# Shaping a nanobody against pyroglutamyl-peptidase I

A loop proline, flanked by leucine and glycine, marks this site on pyroglutamyl-peptidase I from Trichosporonaceae. The binder was a nanobody, a single antibody domain. All structures and outcomes below were predicted, with no affinity measurements behind them.

Target sequence: MILITGFEPFGGETENPSRLSARLAVENLNREGVSAAFLEVPVVFARAGPAVIDKAASVRADVVVCVGVAGDRKLISLERTAYNVKRGRIPDNDGAKPDGEIILPGPNTLTTRLPVSKALDAIKAAGIPVEISDDAGRYVCNTLLYTVVAQLPEETPAGFVHVPQASEVSIEKQAEALQIVAMLALEQVKAQTLG

Starting nanobody: QVQLQESGGGLVQAGDSLRLSCTTSGSTFSGYIMGWFRQAPGEEREFGASITSNGRAFYADSVKGRFTISRDNAKNTVYLQMNSLKAEDTAVYYCAAVREGSDYDNPSYFYWGQGTQVTVSS

Predicted complex (target, then binder):
Amino acid sequence: MILITGFEPFGGETENPSRLSARLAVENLNREGVSAAFLEVPVVFARAGPAVIDKAASVRADVVVCVGVAGDRKLISLERTAYNVKRGRIPDNDGAKPDGEIILPGPNTLTTRLPVSKALDAIKAAGIPVEISDDAGRYVCNTLLYTVVAQLPEETPAGFVHVPQASEVSIEKQAEALQIVAMLALEQVKAQTLG
Amino acid sequence: QVQLQESGGGLVQAGDSLRLSCTTSGSTFSGYIMGWFRQAPGEEREFGASITSNGRAFYADSVKGRFTISRDNAKNTVYLQMNSLKAEDTAVYYCAAVREGSDYDNPSYFYWGQGTQVTVSS
């Protein structure tokens, strides 16, 4: 089971490409016979992480790929590093505006559990603009990344992908990249259980 | 509300071992991330170690390999085994707890203990 999440709209926008591309990736995976589920996540520091963790347990997810929009980027960004700090330049959708608080008792940084190096190569080979990033920001996306890496079982690959606006990379190409990430992570899980 | 009580601090020599304990009154540790932070005089509180409800442990680089965090949910206790202590480990050690997950009406809160002094003399 693959869980892919996307965010609700925020900042006065009516849409968020991350929920569109995540939903499409899930639909495509299911069409190809791969069990997958979608979750829309609130842009809320306090609720994003718990929502994903509860859903992952409910569906018994083997892989969790969280997706958010990075409006000023031109590439898909495979986020490698999460920082144990919350900071909002604007309030979240519940009105919280943290300014330097830690997310939870843990190290200053955590590293993604998604296979970002293999995913980078495979997505490039598919002709899709992609990079590895060490700066998911300090807003809800970074909080979600840190939380899922820290709190999901260690054997469950988990991480975060930032997608640009649909004008930079089409929703279809975004979905293809998400499917590549998810399938490589699933292969990693299967390799760990062979013996 | 969760109340945390540290114990086990004291004065020891460099190279010695010490075991800290933190217990809760009024609720169970299940569903909580438990951690240890420390604060030396004139410095900011820094992360030491933490353990999730399912037993996954994290360590600061400065203590990795020397400190071990563990939990006993039946006793509502988290332990910090500190081996090969150095003068730099001298600090007040604080237990911390955060409930894993929250619902809309009950946001996550950090709970802190009162702290226990650990002094390592050379």

Numbering runs sequentially along each chain rather than by an antibody scheme. At the start, the nanobody's Ile33, Phe37, Phe47, Ser50, Val98 and Phe110 surrounded that proline, the target's Pro105. Every mutation was made in the nanobody, and each round built on the best design so far.

## Round 1: Thr52 to Asn

Thr52, in CDR2, only grazed the target's Ala150. Its replacement with Asn was computed to be favorable and was kept. The new residue hydrogen-bonded to the Ala150 backbone, while the nanobody's Glu100 eased away from the target's Gln151. A polar group able to reach exposed backbone plausibly helped.

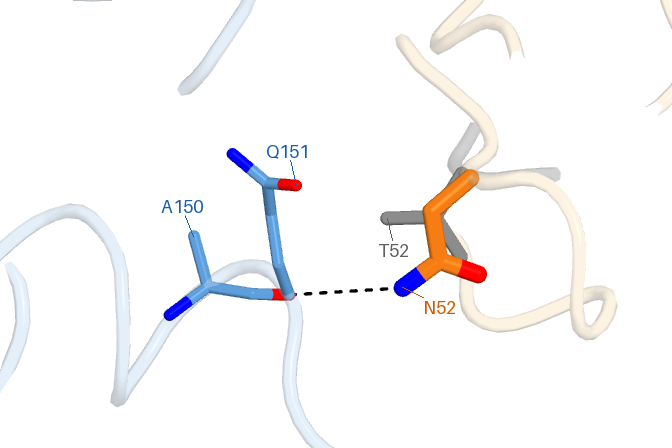
Thr52 to Asn beside Ala150 and Gln151, with the old side chain gray, the new one orange and target residues blue. The close-ups each come from a single predicted structure, whose polar contacts are dashed; the text follows the consensus of the predictions, so the two can differ.

## Round 2: Gly101 to Leu

Gly101, in CDR3, brushed Pro50 and Asp54 on a target helix. The Leu variant scored level with the best design so far and was set aside. Leucine settled against Pro50, but the added nonpolar contact brought no evident gain.

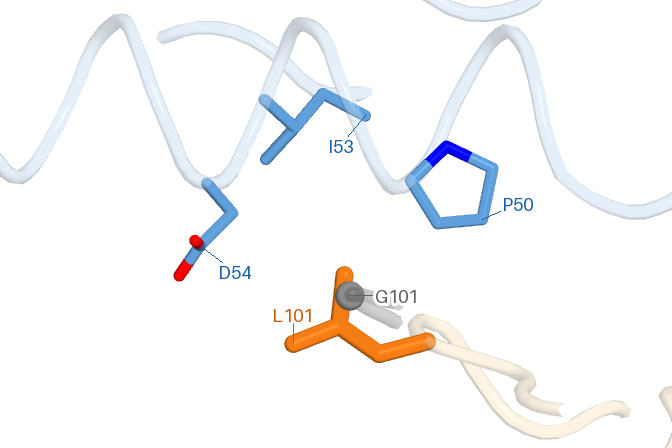
Gly101 to Leu near the target's Pro50, Ile53 and Asp54.

## Round 3: Asn54 to Ala

Asn54 of CDR2 made glancing contact with the target's Gln151 and Pro153. Shortening it to Ala was computed to be neutral, so Asn stayed. Alanine had no lasting contact, and the nanobody's Asn52 lost its bond to Ala150, suggesting that this bond alone did not explain round 1.

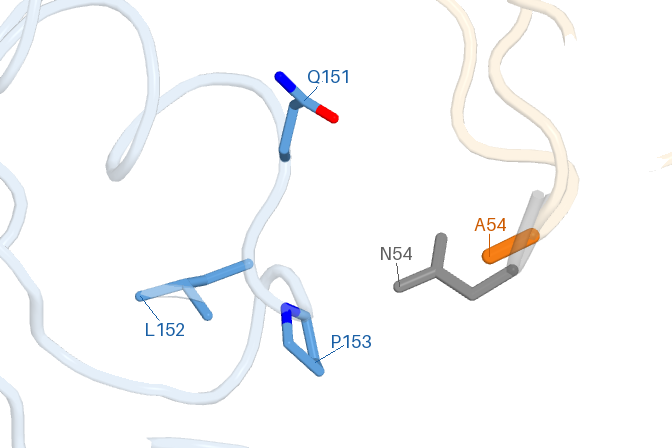
Asn54 to Ala near the target's Gln151, Leu152 and Pro153.

## Round 4: Asn52 to Tyr, Gly101 to Gln and Ser108 to Glu

Asn52 bonded to the target's Ala150 backbone, Gly101 skimmed the helix, and Ser108 in CDR3 had no stable partner. The combination scored about even and was dropped.

Tyr52 hydrogen-bonded to the target's Pro105 backbone and leaned on Ala150 and Gln151, while the nanobody's Ile33 lost Gln151. Gln101 only grazed the target's Asp54, and Glu108 remained unengaged. Individual gains and losses could have cancelled.

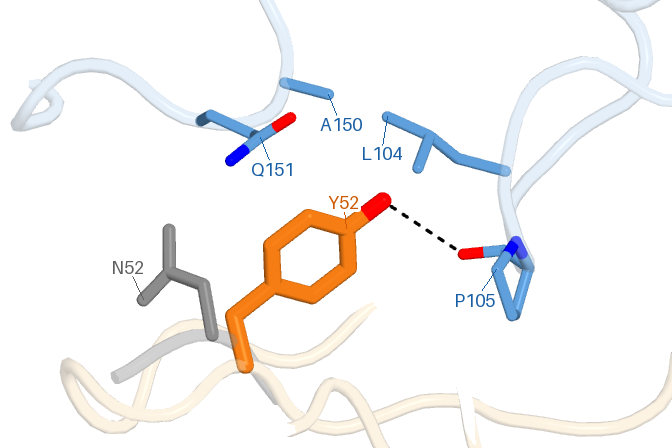
Asn52 to Tyr among the target's Leu104, Pro105, Ala150 and Gln151.

## Round 5: Glu100 to Leu

Glu100 of CDR3 was in faint contact with the target's Gln151. With Leu in its place, the design scored above the best design so far and succeeded it. Leucine rested on the target's Pro50, although the nanobody's Tyr104 lost its packing against the target's Arg47. A hydrocarbon side chain probably suited the proline ring better than a carboxylate, which is costly to shield from water.

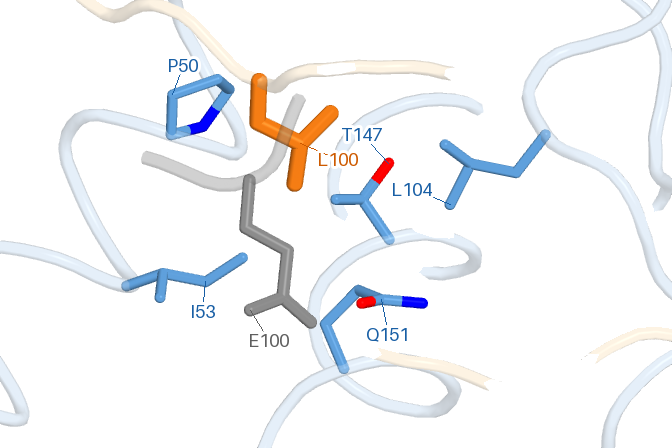
Glu100 to Leu with the target's Pro50, Ile53, Leu104, Thr147 and Gln151.

## Round 6: Ser102 to Arg

Ser102, also in CDR3, nestled against the target's Pro50 and Ala51 and hydrogen-bonded to its Asp54. Arg made little computed difference and was not adopted. It gave up those contacts and merely brushed the target's Arg47. The contacts do not explain why the loss cost so little.

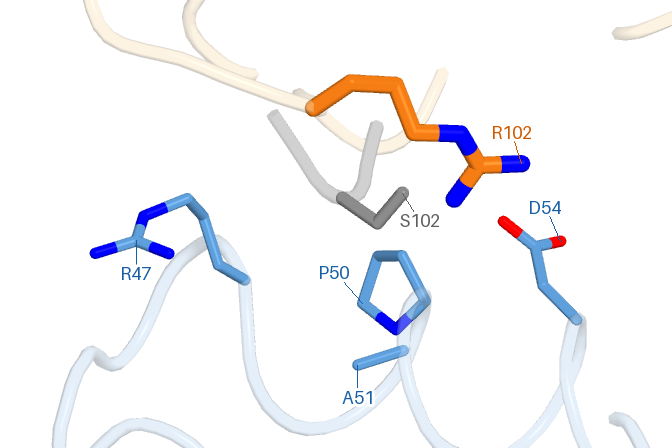
Ser102 to Arg near the target's Arg47, Pro50, Ala51 and Asp54.

## Round 7: Phe58 to Tyr, Ala96 to Thr and Phe110 to Ile

Phe58 of CDR2 lay against the target's Pro107, Leu110 and Ala150. In CDR3, Ala96 grazed Pro105, and Phe110 covered Ile102, Leu104 and Pro105. Together the mutations scored on a par with the best design so far, and none was retained.

Tyr58 preserved the ring's contacts and added a hydrogen bond to the Ala150 backbone, while Thr96 pressed against Pro105. Ile110 held only Ile102, however, and the nanobody's Arg56 lost its bond to the target's Val149 backbone. These shifts may have offset one another.

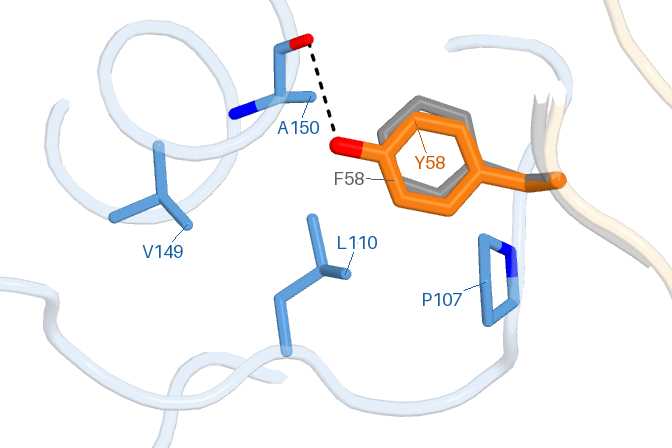
Phe58 to Tyr beside the target's Pro107, Leu110, Val149 and Ala150.

## Round 8: Ile33 to Ser

Ile33, in CDR1, spanned the target's Pro105 and Gln151. Ser was computed to be neutral, and Ile remained. Serine hydrogen-bonded to Gln151, and the nanobody's Asn54 bonded to that residue's backbone, but both position 33 and framework Phe47 lost Pro105. Polar bonds apparently made up for nonpolar contact.

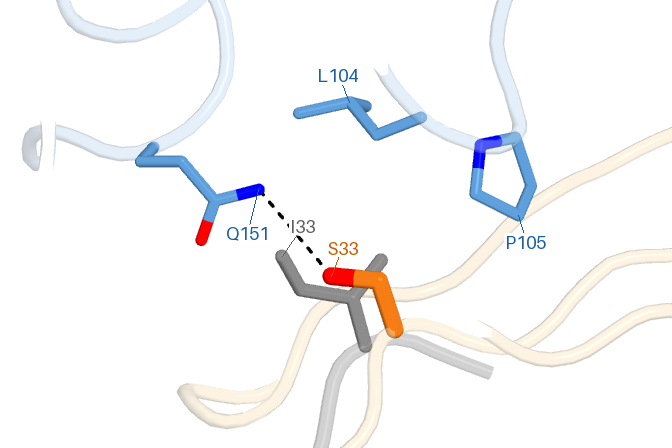
Ile33 to Ser near the target's Leu104, Pro105 and Gln151.

## Round 9: Val98 to Ala

Val98 of CDR3 sat against the target's Leu104 and Pro105. Trimming it to Ala was computed to be favorable, and the mutation was carried forward. Alanine kept only Pro105, which the nanobody's Phe47 ceased to contact. These losses do not explain the gain, though removing a branched side chain may have relieved crowding.

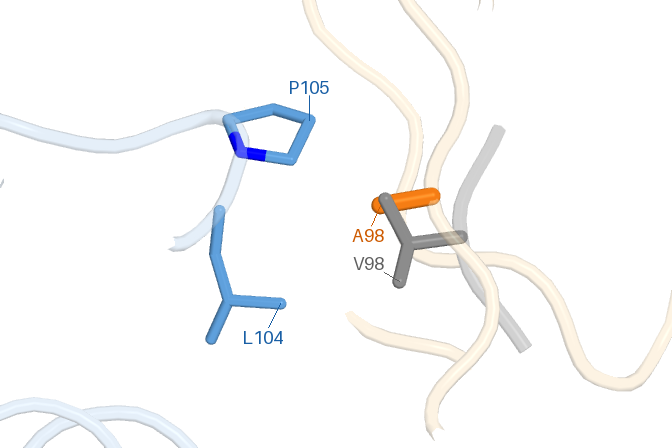
Val98 to Ala beside the target's Leu104 and Pro105.

## Round 10: Ser108 to Phe

By now, Ser108 hydrogen-bonded to the backbone of the target's Ala46. The Phe variant scored below the best design so far and was discarded. Its ring only skimmed the target's Ala46, Lys86 and Ile103. Since Glu had been tolerated here within round 4's combination, the likely problem was a bulky nonpolar group that gave up the bond without finding a snug fit.

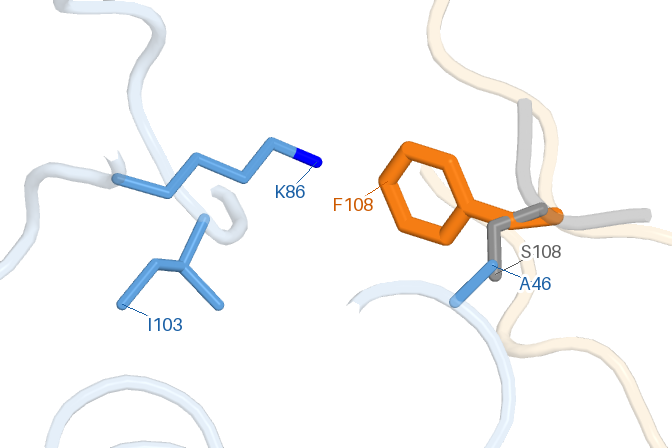
Ser108 to Phe near the target's Ala46, Lys86 and Ile103.

## Round 11: Tyr32 to Leu, Phe58 to Tyr and Gly101 to Thr

Tyr32 in CDR1 had no lasting target contact. Phe58 still lay on the target's Pro107, Leu110 and Ala150, and Gly101 brushed its Ala46 and Pro50. This set scored above the best design so far, and all three mutations were kept.

Leu32 remained unengaged, and Thr101 lightly touched the target's Ala46, Arg47 and Pro50. Tyr58 retained Pro107 and Leu110 and hydrogen-bonded to the Ala150 backbone. That bond may have contributed, but it also formed in round 7 without a net gain, so no single mutation can take the credit.

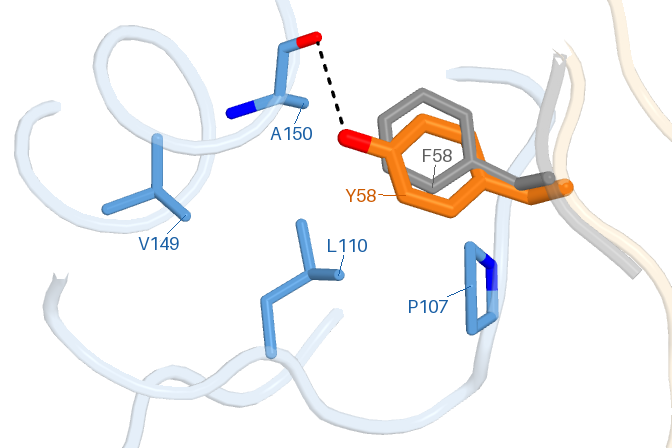
Phe58 to Tyr with the target's Pro107, Leu110, Val149 and Ala150.

## Round 12: Thr28 to Asp

Thr28 of CDR1 had no steady partner on the target. Asp left the computed outcome essentially unchanged and was not kept. It found no partner either, so its charge presumably lay too far away to matter.

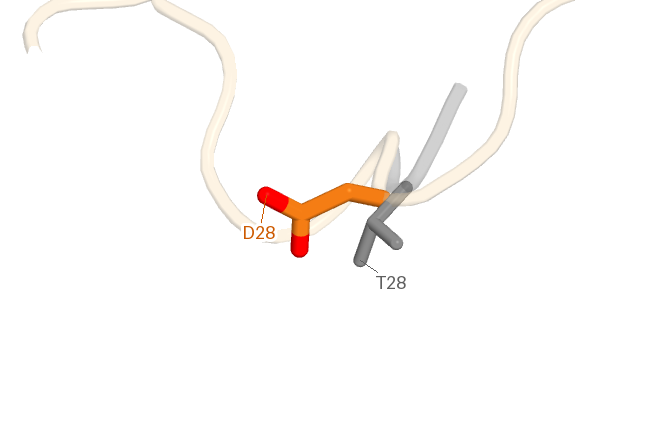
Thr28 to Asp, with no target residue near enough to be drawn.

## Round 13: Tyr104 to Val

Tyr104, in CDR3, lay along the target's Arg47 and hydrogen-bonded to it and to Asp94. Val scored about the same, and Tyr stayed. Valine made no stable contact, which suggests that these interactions contributed less than their appearance implied.

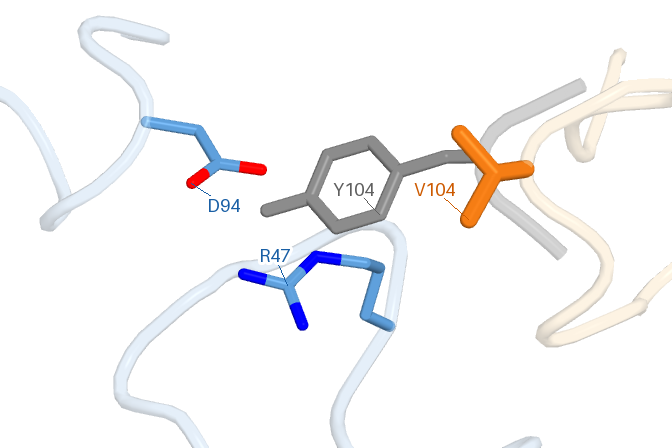
Tyr104 to Val near the target's Arg47 and Asp94.

## Round 14: Ile33 to Val

Ile33 still bridged the target's Pro105 and Gln151. The shorter Val was computed to be neutral and was passed over. It contacted the target's Leu104 and Pro105, while the nanobody's Tyr58 regained packing against Ala150. As with Ser, neighboring contacts seemed to adjust to a smaller residue.

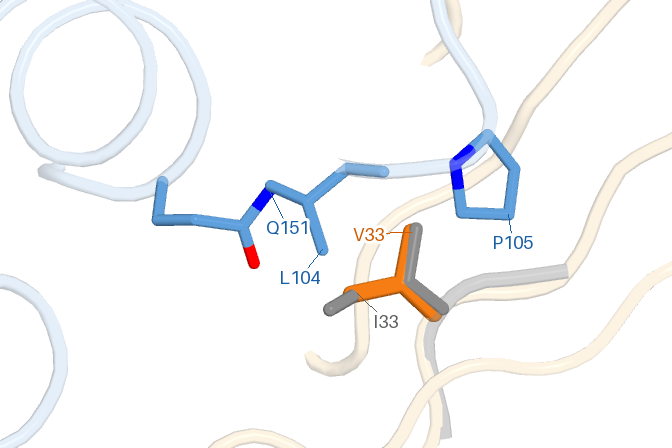
Ile33 to Val beside the target's Leu104, Pro105 and Gln151.

## Round 15: Arg56 to Lys

Arg56 of CDR2 bonded to the target's Leu152 backbone and rested on Glu154, close to the like-charged Arg113. Lys scored level with the best design so far and was not adopted.

Lysine formed a salt bridge with Glu154, the nanobody's Asn54 bonded to the Gln151 backbone, and its Ala98 reached Leu104. Meanwhile, its Asn52 and Tyr58 lost their bonds to Gln151 and Ala150, respectively, perhaps cancelling the benefit.

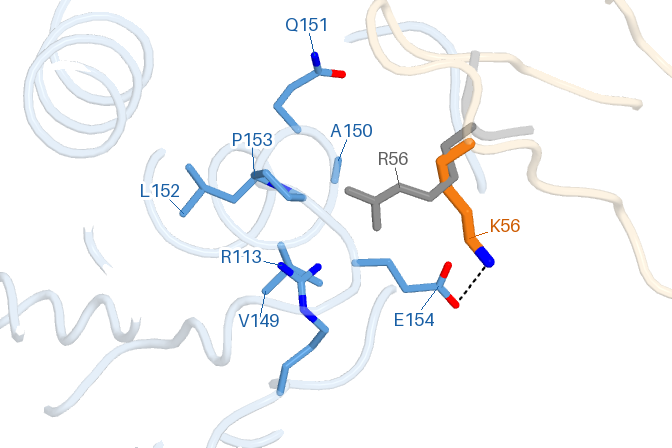
Arg56 to Lys with the target's Arg113 and the stretch from Val149 to Glu154.

## What this target wants from a binder

The best design came from round 11 and carried Leu32, Asn52, Tyr58, Ala98, Leu100 and Thr101. It scored far above the start, with a confidently predicted interface.

Final nanobody: QVQLQESGGGLVQAGDSLRLSCTTSGSTFSGLIMGWFRQAPGEEREFGASINSNGRAYYADSVKGRFTISRDNAKNTVYLQMNSLKAEDTAVYYCAAARLTSDYDNPSYFYWGQGTQVTVSS

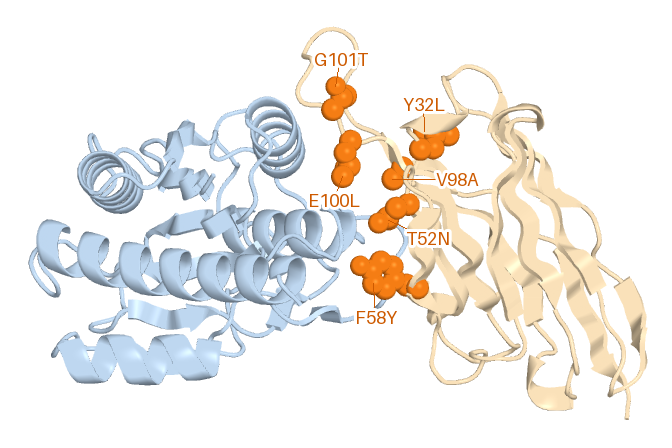
The final complex, with the target pale blue, the nanobody pale orange and side chains that differ from the start as orange spheres.

The predictions favored a largely nonpolar cradle for the target loop from Ile102 to Pro107. The nanobody's Ile33, Phe37, Phe47, Ser50, Phe110 and Trp112 supplied it, with a small Ala preferred to Val at position 98. Against the target's Pro50, they favored Leu over charged Glu at position 100.

Near the target's Ala150 and Gln151, the favored design offered hydrogen-bonding side chains: Asn52 and the aromatic Tyr58, although the latter was never tested alone. Nanobody positions 28, 33, 54, 56, 101, 102 and 104 tolerated the substitutions tried, and an extra contact or salt bridge did not guarantee a gain. The clearest thing the predictions advised against was a bulky nonpolar ring at position 108, where a small, polar Ser could reach the target's backbone.